Client: My starting design is a nanobody against a HicB family antitoxin from Bilophila wadsworthia, with residues numbered sequentially along each chain.

The target sequence: MVRYYYAAFIPDEESGFSIFCPDFPEVASQGETVEECIDMAAEAIALSVEEYVKARKPLPEPCRLEEARRRIEKELAELEAPAAGEILYQLISAPIVDLSSGASC

The starting nanobody: QVQLVESGGGLVQPGGSLRLSCAASRSLSDFNYVGWYRQAPGKERESVASHLGGGPTYYADSVKGRFTISRDNAKNTVYLQMNSLKPEDTAVYYCTTRRLWGSSSSWGQGTQVTVSS

Modelled complex:
Amino acid sequence: MVRYYYAAFIPDEESGFSIFCPDFPEVASQGETVEECIDMAAEAIALSVEEYVKARKPLPEPCRLEEARRRIEKELAELEAPAAGEILYQLISAPIVDLSSGASC
Amino acid sequence: QVQLVESGGGLVQPGGSLRLSCAASRSLSDFNYVGWYRQAPGKERESVASHLGGGPTYYADSVKGRFTISRDNAKNTVYLQMNSLKPEDTAVYYCTTRRLWGSSSSWGQGTQVTVSS
Repeated sequence: MVRYYYAAFIPDEESGFSIFCPDFPEVASQGETVEECIDMAAEAIALSVEEYVKARKPLPEPCRLEEARRRIEKELAELEAPAAGEILYQLISAPIVDLSSGASC
Repeated sequence: QVQLVESGGGLVQPGGSLRLSCAASRSLSDFNYVGWYRQAPGKERESVASHLGGGPTYYADSVKGRFTISRDNAKNTVYLQMNSLKPEDTAVYYCTTRRLWGSSSSWGQGTQVTVSS
């Protein structure tokens, strides 16, 4: 089973991006290019998903783009810390070991 | 709850350098945002530098090229390296941190930086 979660790529002052996922607040990663950021976001989200599955916690329901943008922009405004450039939003695939598949031993 | 303690402030001559430290009472990896603010006498507090999980994402125009924010998660410490200091940089500097979408910001007590001959 695969779910898709938005990641936000916030441009750093010099180069590269800081990566966040609104549905997984613990995700914080980085990359130099958009292609690298996609890979890094996927890895970070997969690690968070693994922790939810190990803890038998329900996964967050993916938010839509409008909500992801709203949450990110609201936080940056409250911090008085505007991004240095355009924030990029990307859907990231997250493969999940589905409990409904009966794959658990 | 996190407690933040700033240090490294002091008196320095124009053109000098200081490195501010902000020690956190628990793991900084729990916080996606760390930042430095300053408040000069008679002025409103202003955001100086911000570090989101991957790196610095904001510097005020007045400090670009001179100040660098960084963090060391192993030491639970946020730094502000201040180079080429000017009298206009004289202020109380505050460290702050928060977790996006979860908590309100935590603040330190501040550390005084005075740039004067």

How does it sit?

Consultant: The model cannot place it reliably on the target, so there are no starting contacts to trust. Every structure and every verdict on binding here is computed, not measured. Each trial is compared with the working design, meaning the best so far.

Client: What does valine in place of Pro56, in the binder's CDR2, do?

Consultant: It is predicted to bind worse. Valine frees a backbone that proline constrains, but neither version has a dependable placement, so contacts cannot explain the loss.

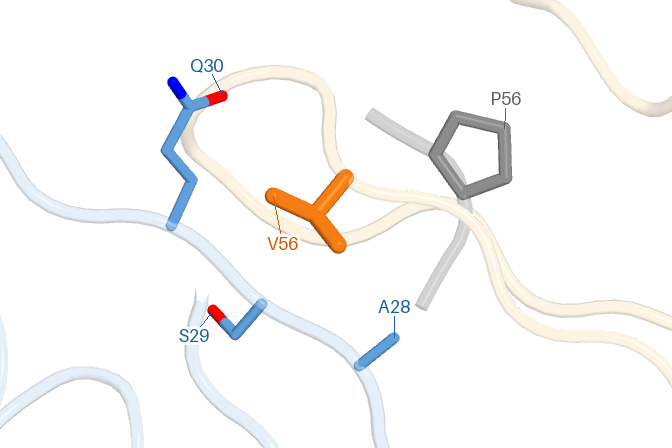
Valine in place of Pro56 near target Ala28, Ser29 and Gln30, with the old binder overlaid on the new pose, the old side chain gray, the new one orange and target residues blue. The close-ups each come from a single predicted structure, whose polar contacts are dashed; the text goes by what most predictions agree on, which may be fewer bonds.

Client: And isoleucine in place of Tyr58, in the same loop?

Consultant: That scores below the working design. The aromatic ring and hydroxyl give way to a branched hydrocarbon, and the binding site remains uncertain.

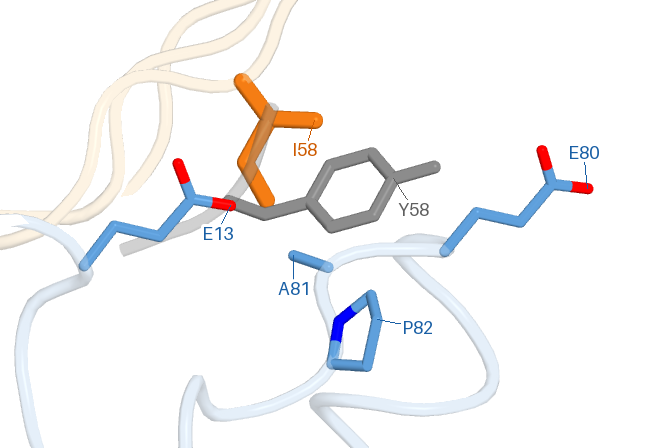
Isoleucine in place of Tyr58, with target Glu13, Glu80, Ala81 and Pro82.

Client: What about aspartate in place of Thr57, between those two?

Consultant: A predicted loss. Added negative charge might be unwelcome on this acidic target, but without a settled pose that is a guess.

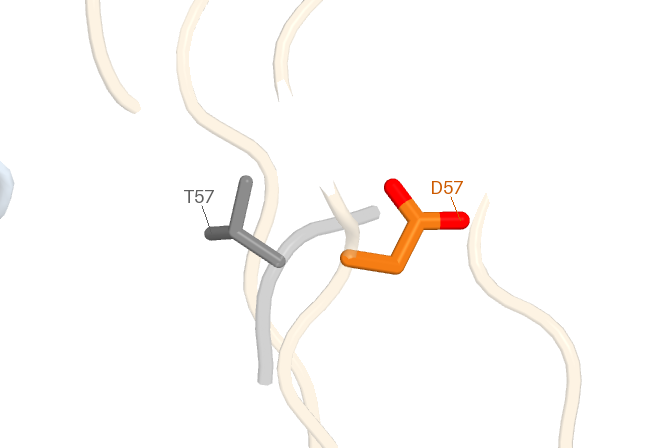
Aspartate in place of Thr57, with the old binder overlaid and no target residue near enough to draw.

Client: Suppose we put glutamate in place of Tyr58.

Consultant: The nanobody is less likely to bind, by the model, and still has no clear seat. Both a hydrophobic and a charged replacement fall short of tyrosine, which hints that its ring is useful.

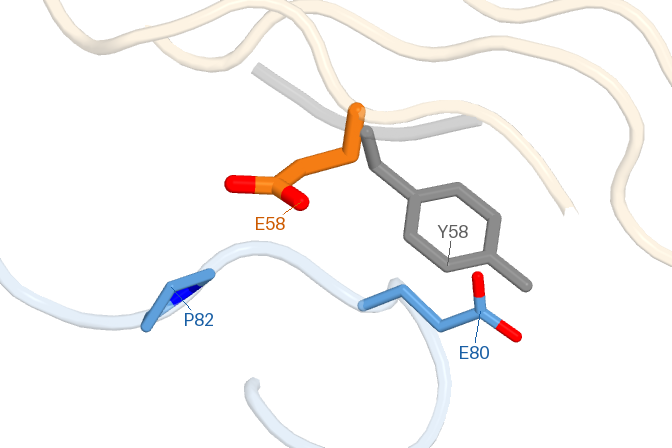
Glutamate in place of Tyr58 near target Glu80 and Pro82, with the old binder overlaid.

Client: Over in CDR3, how does isoleucine in place of Leu100 fare?

Consultant: It is predicted to bind worse. The edit only moves a branch closer to the backbone, and with both placements uncertain I cannot tie the result to a contact.

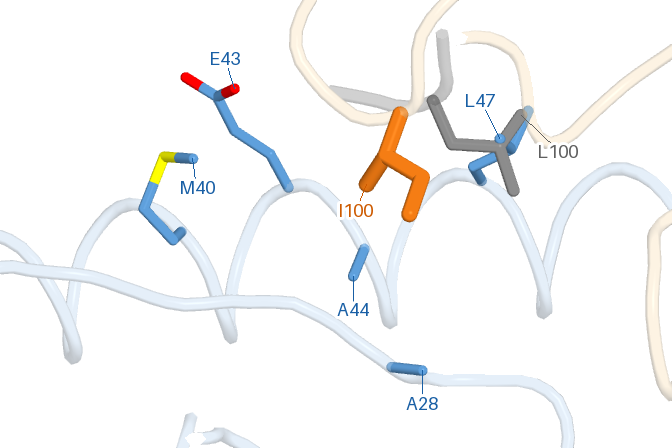
Isoleucine in place of Leu100 near target Met40, Glu43, Ala44 and Leu47, with the old binder overlaid.

Client: Back in CDR2, what about aspartate in place of Tyr59?

Consultant: This scores below the starting design, which remains the working design. A large aromatic becomes a short acid, with no trustworthy interface before or after.

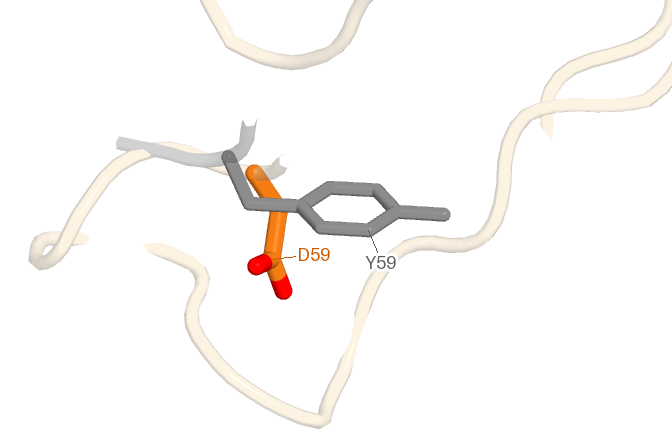
Aspartate in place of Tyr59, with the old binder overlaid and no target residue near enough to draw.

Client: What happens with arginine in place of Gly55, also in CDR2?

Consultant: A large predicted gain, and it joins the working design. The previously unplaced nanobody now takes a definite pose. Arg55 lies against the target's Asp12, Gly16, Phe17 and Gln30, forms salt bridges with Asp12 and Glu32, and hydrogen-bonds to Gln30. Glycine has no side chain to offer these residues, whereas arginine's long arm and broad, positive tip can span them. I infer that it anchors the loop.

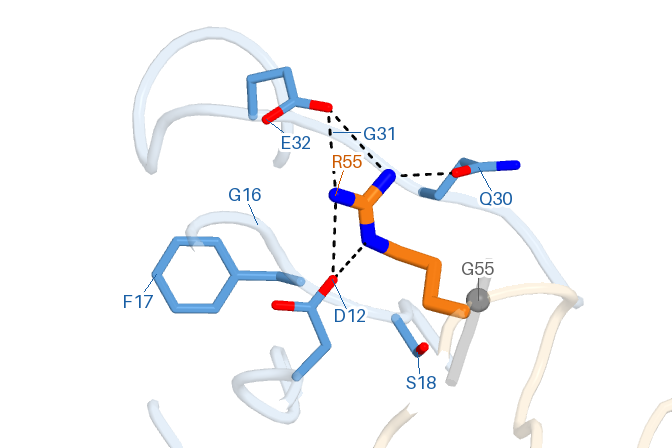
Arginine in place of Gly55, with target Asp12, Gly16, Phe17, Gln30 and Glu32.

Client: With Arg55 present, what does glycine in place of Tyr59 do?

Consultant: It is predicted to bind far worse. Tyr59 rests against Glu13 in a target loop and makes a backbone hydrogen bond to it; with glycine, the whole pose becomes uncertain. Glycine could in principle keep a backbone bond, so the ring probably supplies useful contact or holds CDR2 in shape.

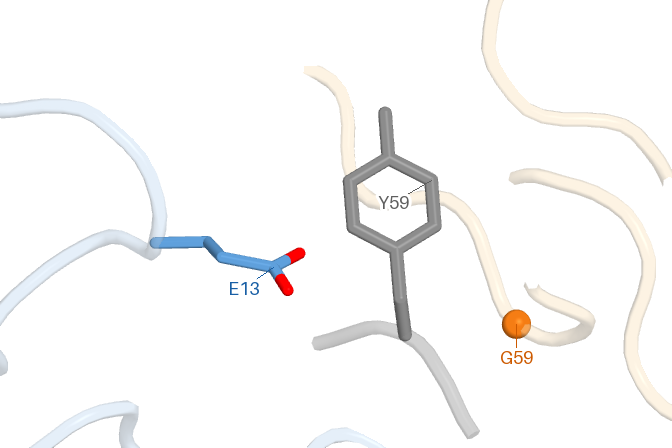
Glycine in place of Tyr59, with target Glu13.

Client: And proline in place of Thr57?

Consultant: By the model, that is much less likely to bind. Thr57 touches the target's Asp12, while the proline variant has no reliable placement. Proline removes a backbone NH and restricts the chain, which may distort the stretch carrying Arg55.

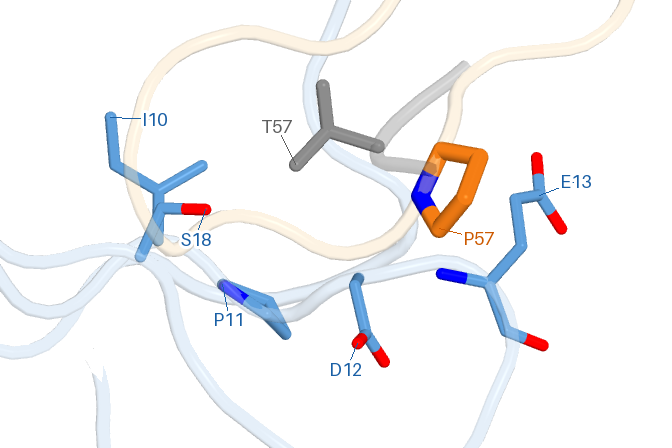
Proline in place of Thr57, overlaid on the earlier pose, with target Ile10, Pro11, Asp12 and Glu13.

Client: How about serine in place of Gly53, earlier in CDR2?

Consultant: A large predicted loss. Gly53 just grazes the target's strand residues Ser18, Phe20 and Gln30, and with serine the pose is no longer dependable. There may be little room for a side chain, or the loop may need a bend that glycine makes easily.

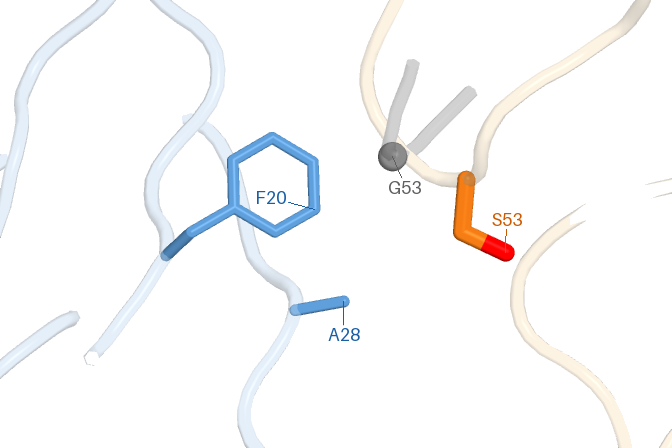
Serine in place of Gly53, with target Phe20 and Ala28.

Client: Next door, what about serine in place of Leu52?

Consultant: It scores far below the working design. Leu52 leans on the target's Phe20 and makes a backbone hydrogen bond to Ser18, but the serine version cannot be placed with confidence. A small polar side chain probably leaves that aromatic ring without its hydrophobic partner.

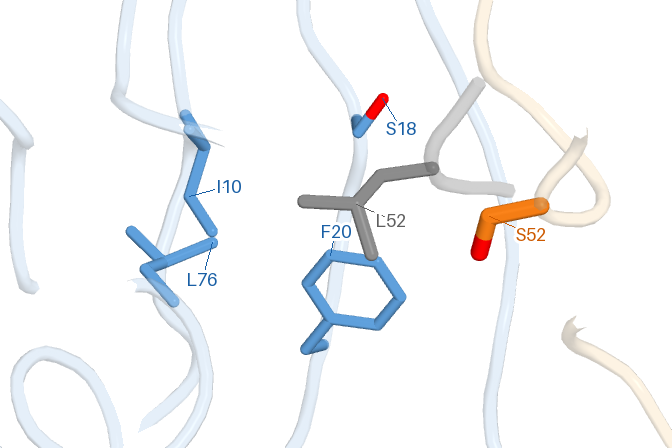
Serine in place of Leu52, with target Ile10, Ser18, Phe20 and Leu76.

Client: What does lysine in place of Arg55 do?

Consultant: It is predicted to bind much worse. Lysine touches the same target residues and keeps the salt bridges to Asp12 and Glu32, but the hydrogen bond to Gln30 is gone. Positive charge alone seems insufficient. Arginine's flat guanidinium group can donate hydrogen bonds across a wider span, which may be what this site needs.

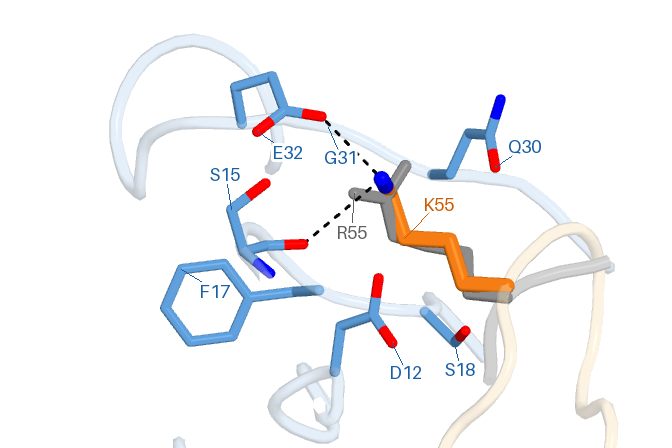
Lysine in place of Arg55, with target Asp12, Phe17, Gln30 and Glu32.

Client: In CDR3, how does glutamate in place of Ser103 fare?

Consultant: It is more likely to bind, by the model, and the edit is carried forward. Neither serine nor glutamate keeps a steady contact with the target, though the binder's Arg98 now meets Leu79 on a target helix. The effect may come through the shape of CDR3; the contacts do not settle it.

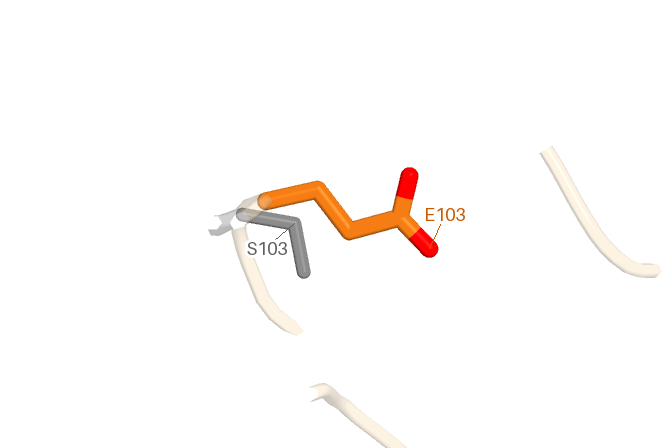
Glutamate in place of Ser103, with no target residue near enough to draw.

Client: And tyrosine in place of Thr57?

Consultant: The predicted binding is about unchanged, so threonine stays. Where threonine touches Asp12, tyrosine reaches the target's Ile10, Leu76, Leu79, Ala81 and Ala83, hydrogen-bonding to the backbone of Ala81 and Ala83. Elsewhere, the binder's Leu52 gains contact with Ile10, and its Leu100 with Leu79. Its Arg98 trades contact with Leu79 for a salt bridge to Glu78, and its Ser47 loses both contact and a hydrogen bond with Glu80. The gains and losses appear to cancel, so a better-connected side chain need not improve the design.

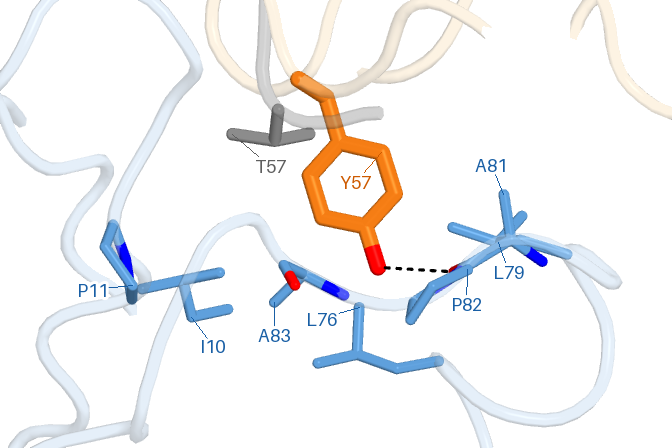
Tyrosine in place of Thr57, with target Ile10, Leu76, Leu79, Ala81 and Ala83.

Client: In CDR1, what about aspartate in place of Asn32?

Consultant: That is a predicted gain, and it enters the working design. Both side chains lie against the target's Phe20, so the contact changes are elsewhere. The binder's Arg98 gains a salt bridge to Glu78, while its Leu100 loses contact with Glu75. Its Trp101 gives up contact with Phe20 and a hydrogen bond to the backbone of Arg71. The new charge may reposition CDR3, though this mixed exchange does not clearly explain the gain.

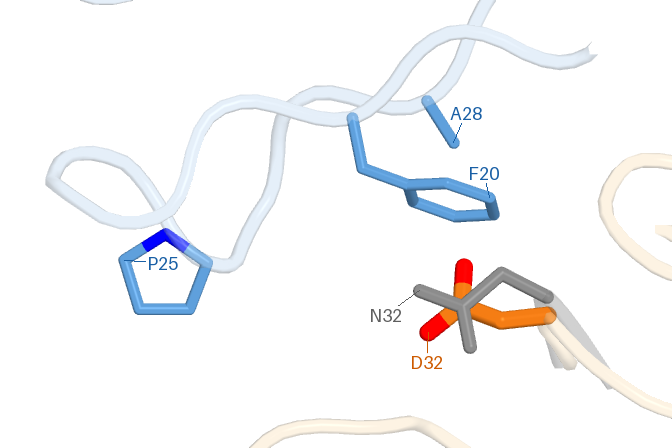
Aspartate in place of Asn32, with target Phe20, Pro25 and Ala28.

Client: What happens with methionine in place of Arg55?

Consultant: It scores far below the working design, and the pose becomes uncertain. Methionine is long and flexible, but cannot replace arginine's salt bridges to the target's Asp12 and Glu32 or donate its hydrogen bond to Gln30. Taken with lysine, this suggests that the site needs both charge and suitable hydrogen-bond geometry.

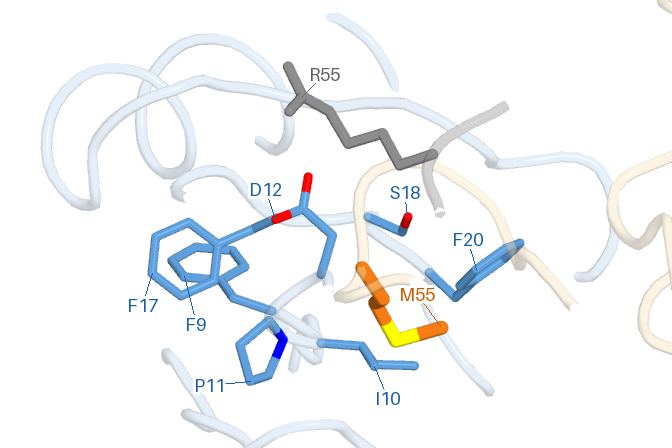
Methionine in place of Arg55, overlaid on the earlier pose, with target Asp12, Phe17 and Ser18.

Client: Which design comes out best overall?

Consultant: The one carrying Asp32, Arg55 and Glu103. It is predicted to bind far better than the start, with a confidently modelled interface.

Its sequence: QVQLVESGGGLVQPGGSLRLSCAASRSLSDFDYVGWYRQAPGKERESVASHLGGRPTYYADSVKGRFTISRDNAKNTVYLQMNSLKPEDTAVYYCTTRRLWGESSSWGQGTQVTVSS

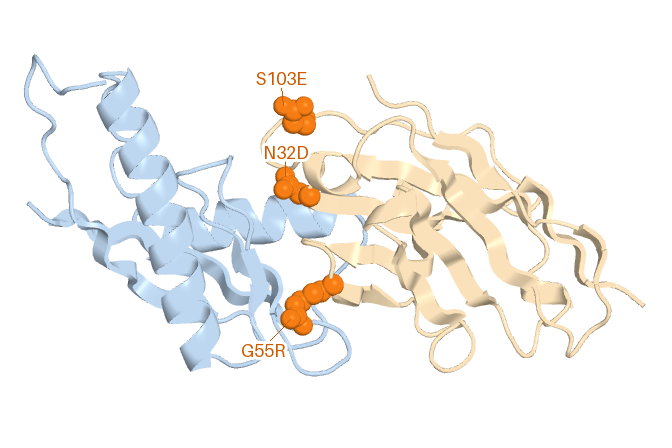
The final complex, with the target pale blue, the binder pale orange and the side chains that differ from the start as orange spheres.

Client: So what does this target want from a binder?

Consultant: The predictions favor, above all, arginine at binder position 55, engaging the target's Asp12, Glu32 and Gln30. Around it they favor hydrophobic Leu52 against Phe20, glycine at 53, and Tyr59 against Glu13. Position 57 accepts threonine or tyrosine. Acids help at binder positions 32 and 103, probably indirectly.

The modelled interface also uses the binder's Pro56 at target Glu13 and Glu14, Tyr58 at Ala81 and Pro82, and Leu100 at Phe20, although edits there come only from before the pose settles. Other contacts are untested by edits. The binder's Arg98 pairs with Glu75 and Glu78, and its Lys64 with Glu13. Its bulky Trp101 sits between the target's helix and Pro22 and Pro25, while its Tyr33, Tyr37 and Ser47 hold Leu79 and Glu80.

The predictions argue against lysine or methionine at 55, serine at 52 or 53, proline at 57 and glycine at 59. More tentatively, they disfavor acids at 57 through 59. They favor an intact CDR2, with positive charge placed precisely at the target's acids and hydrophobic cover for its Phe20.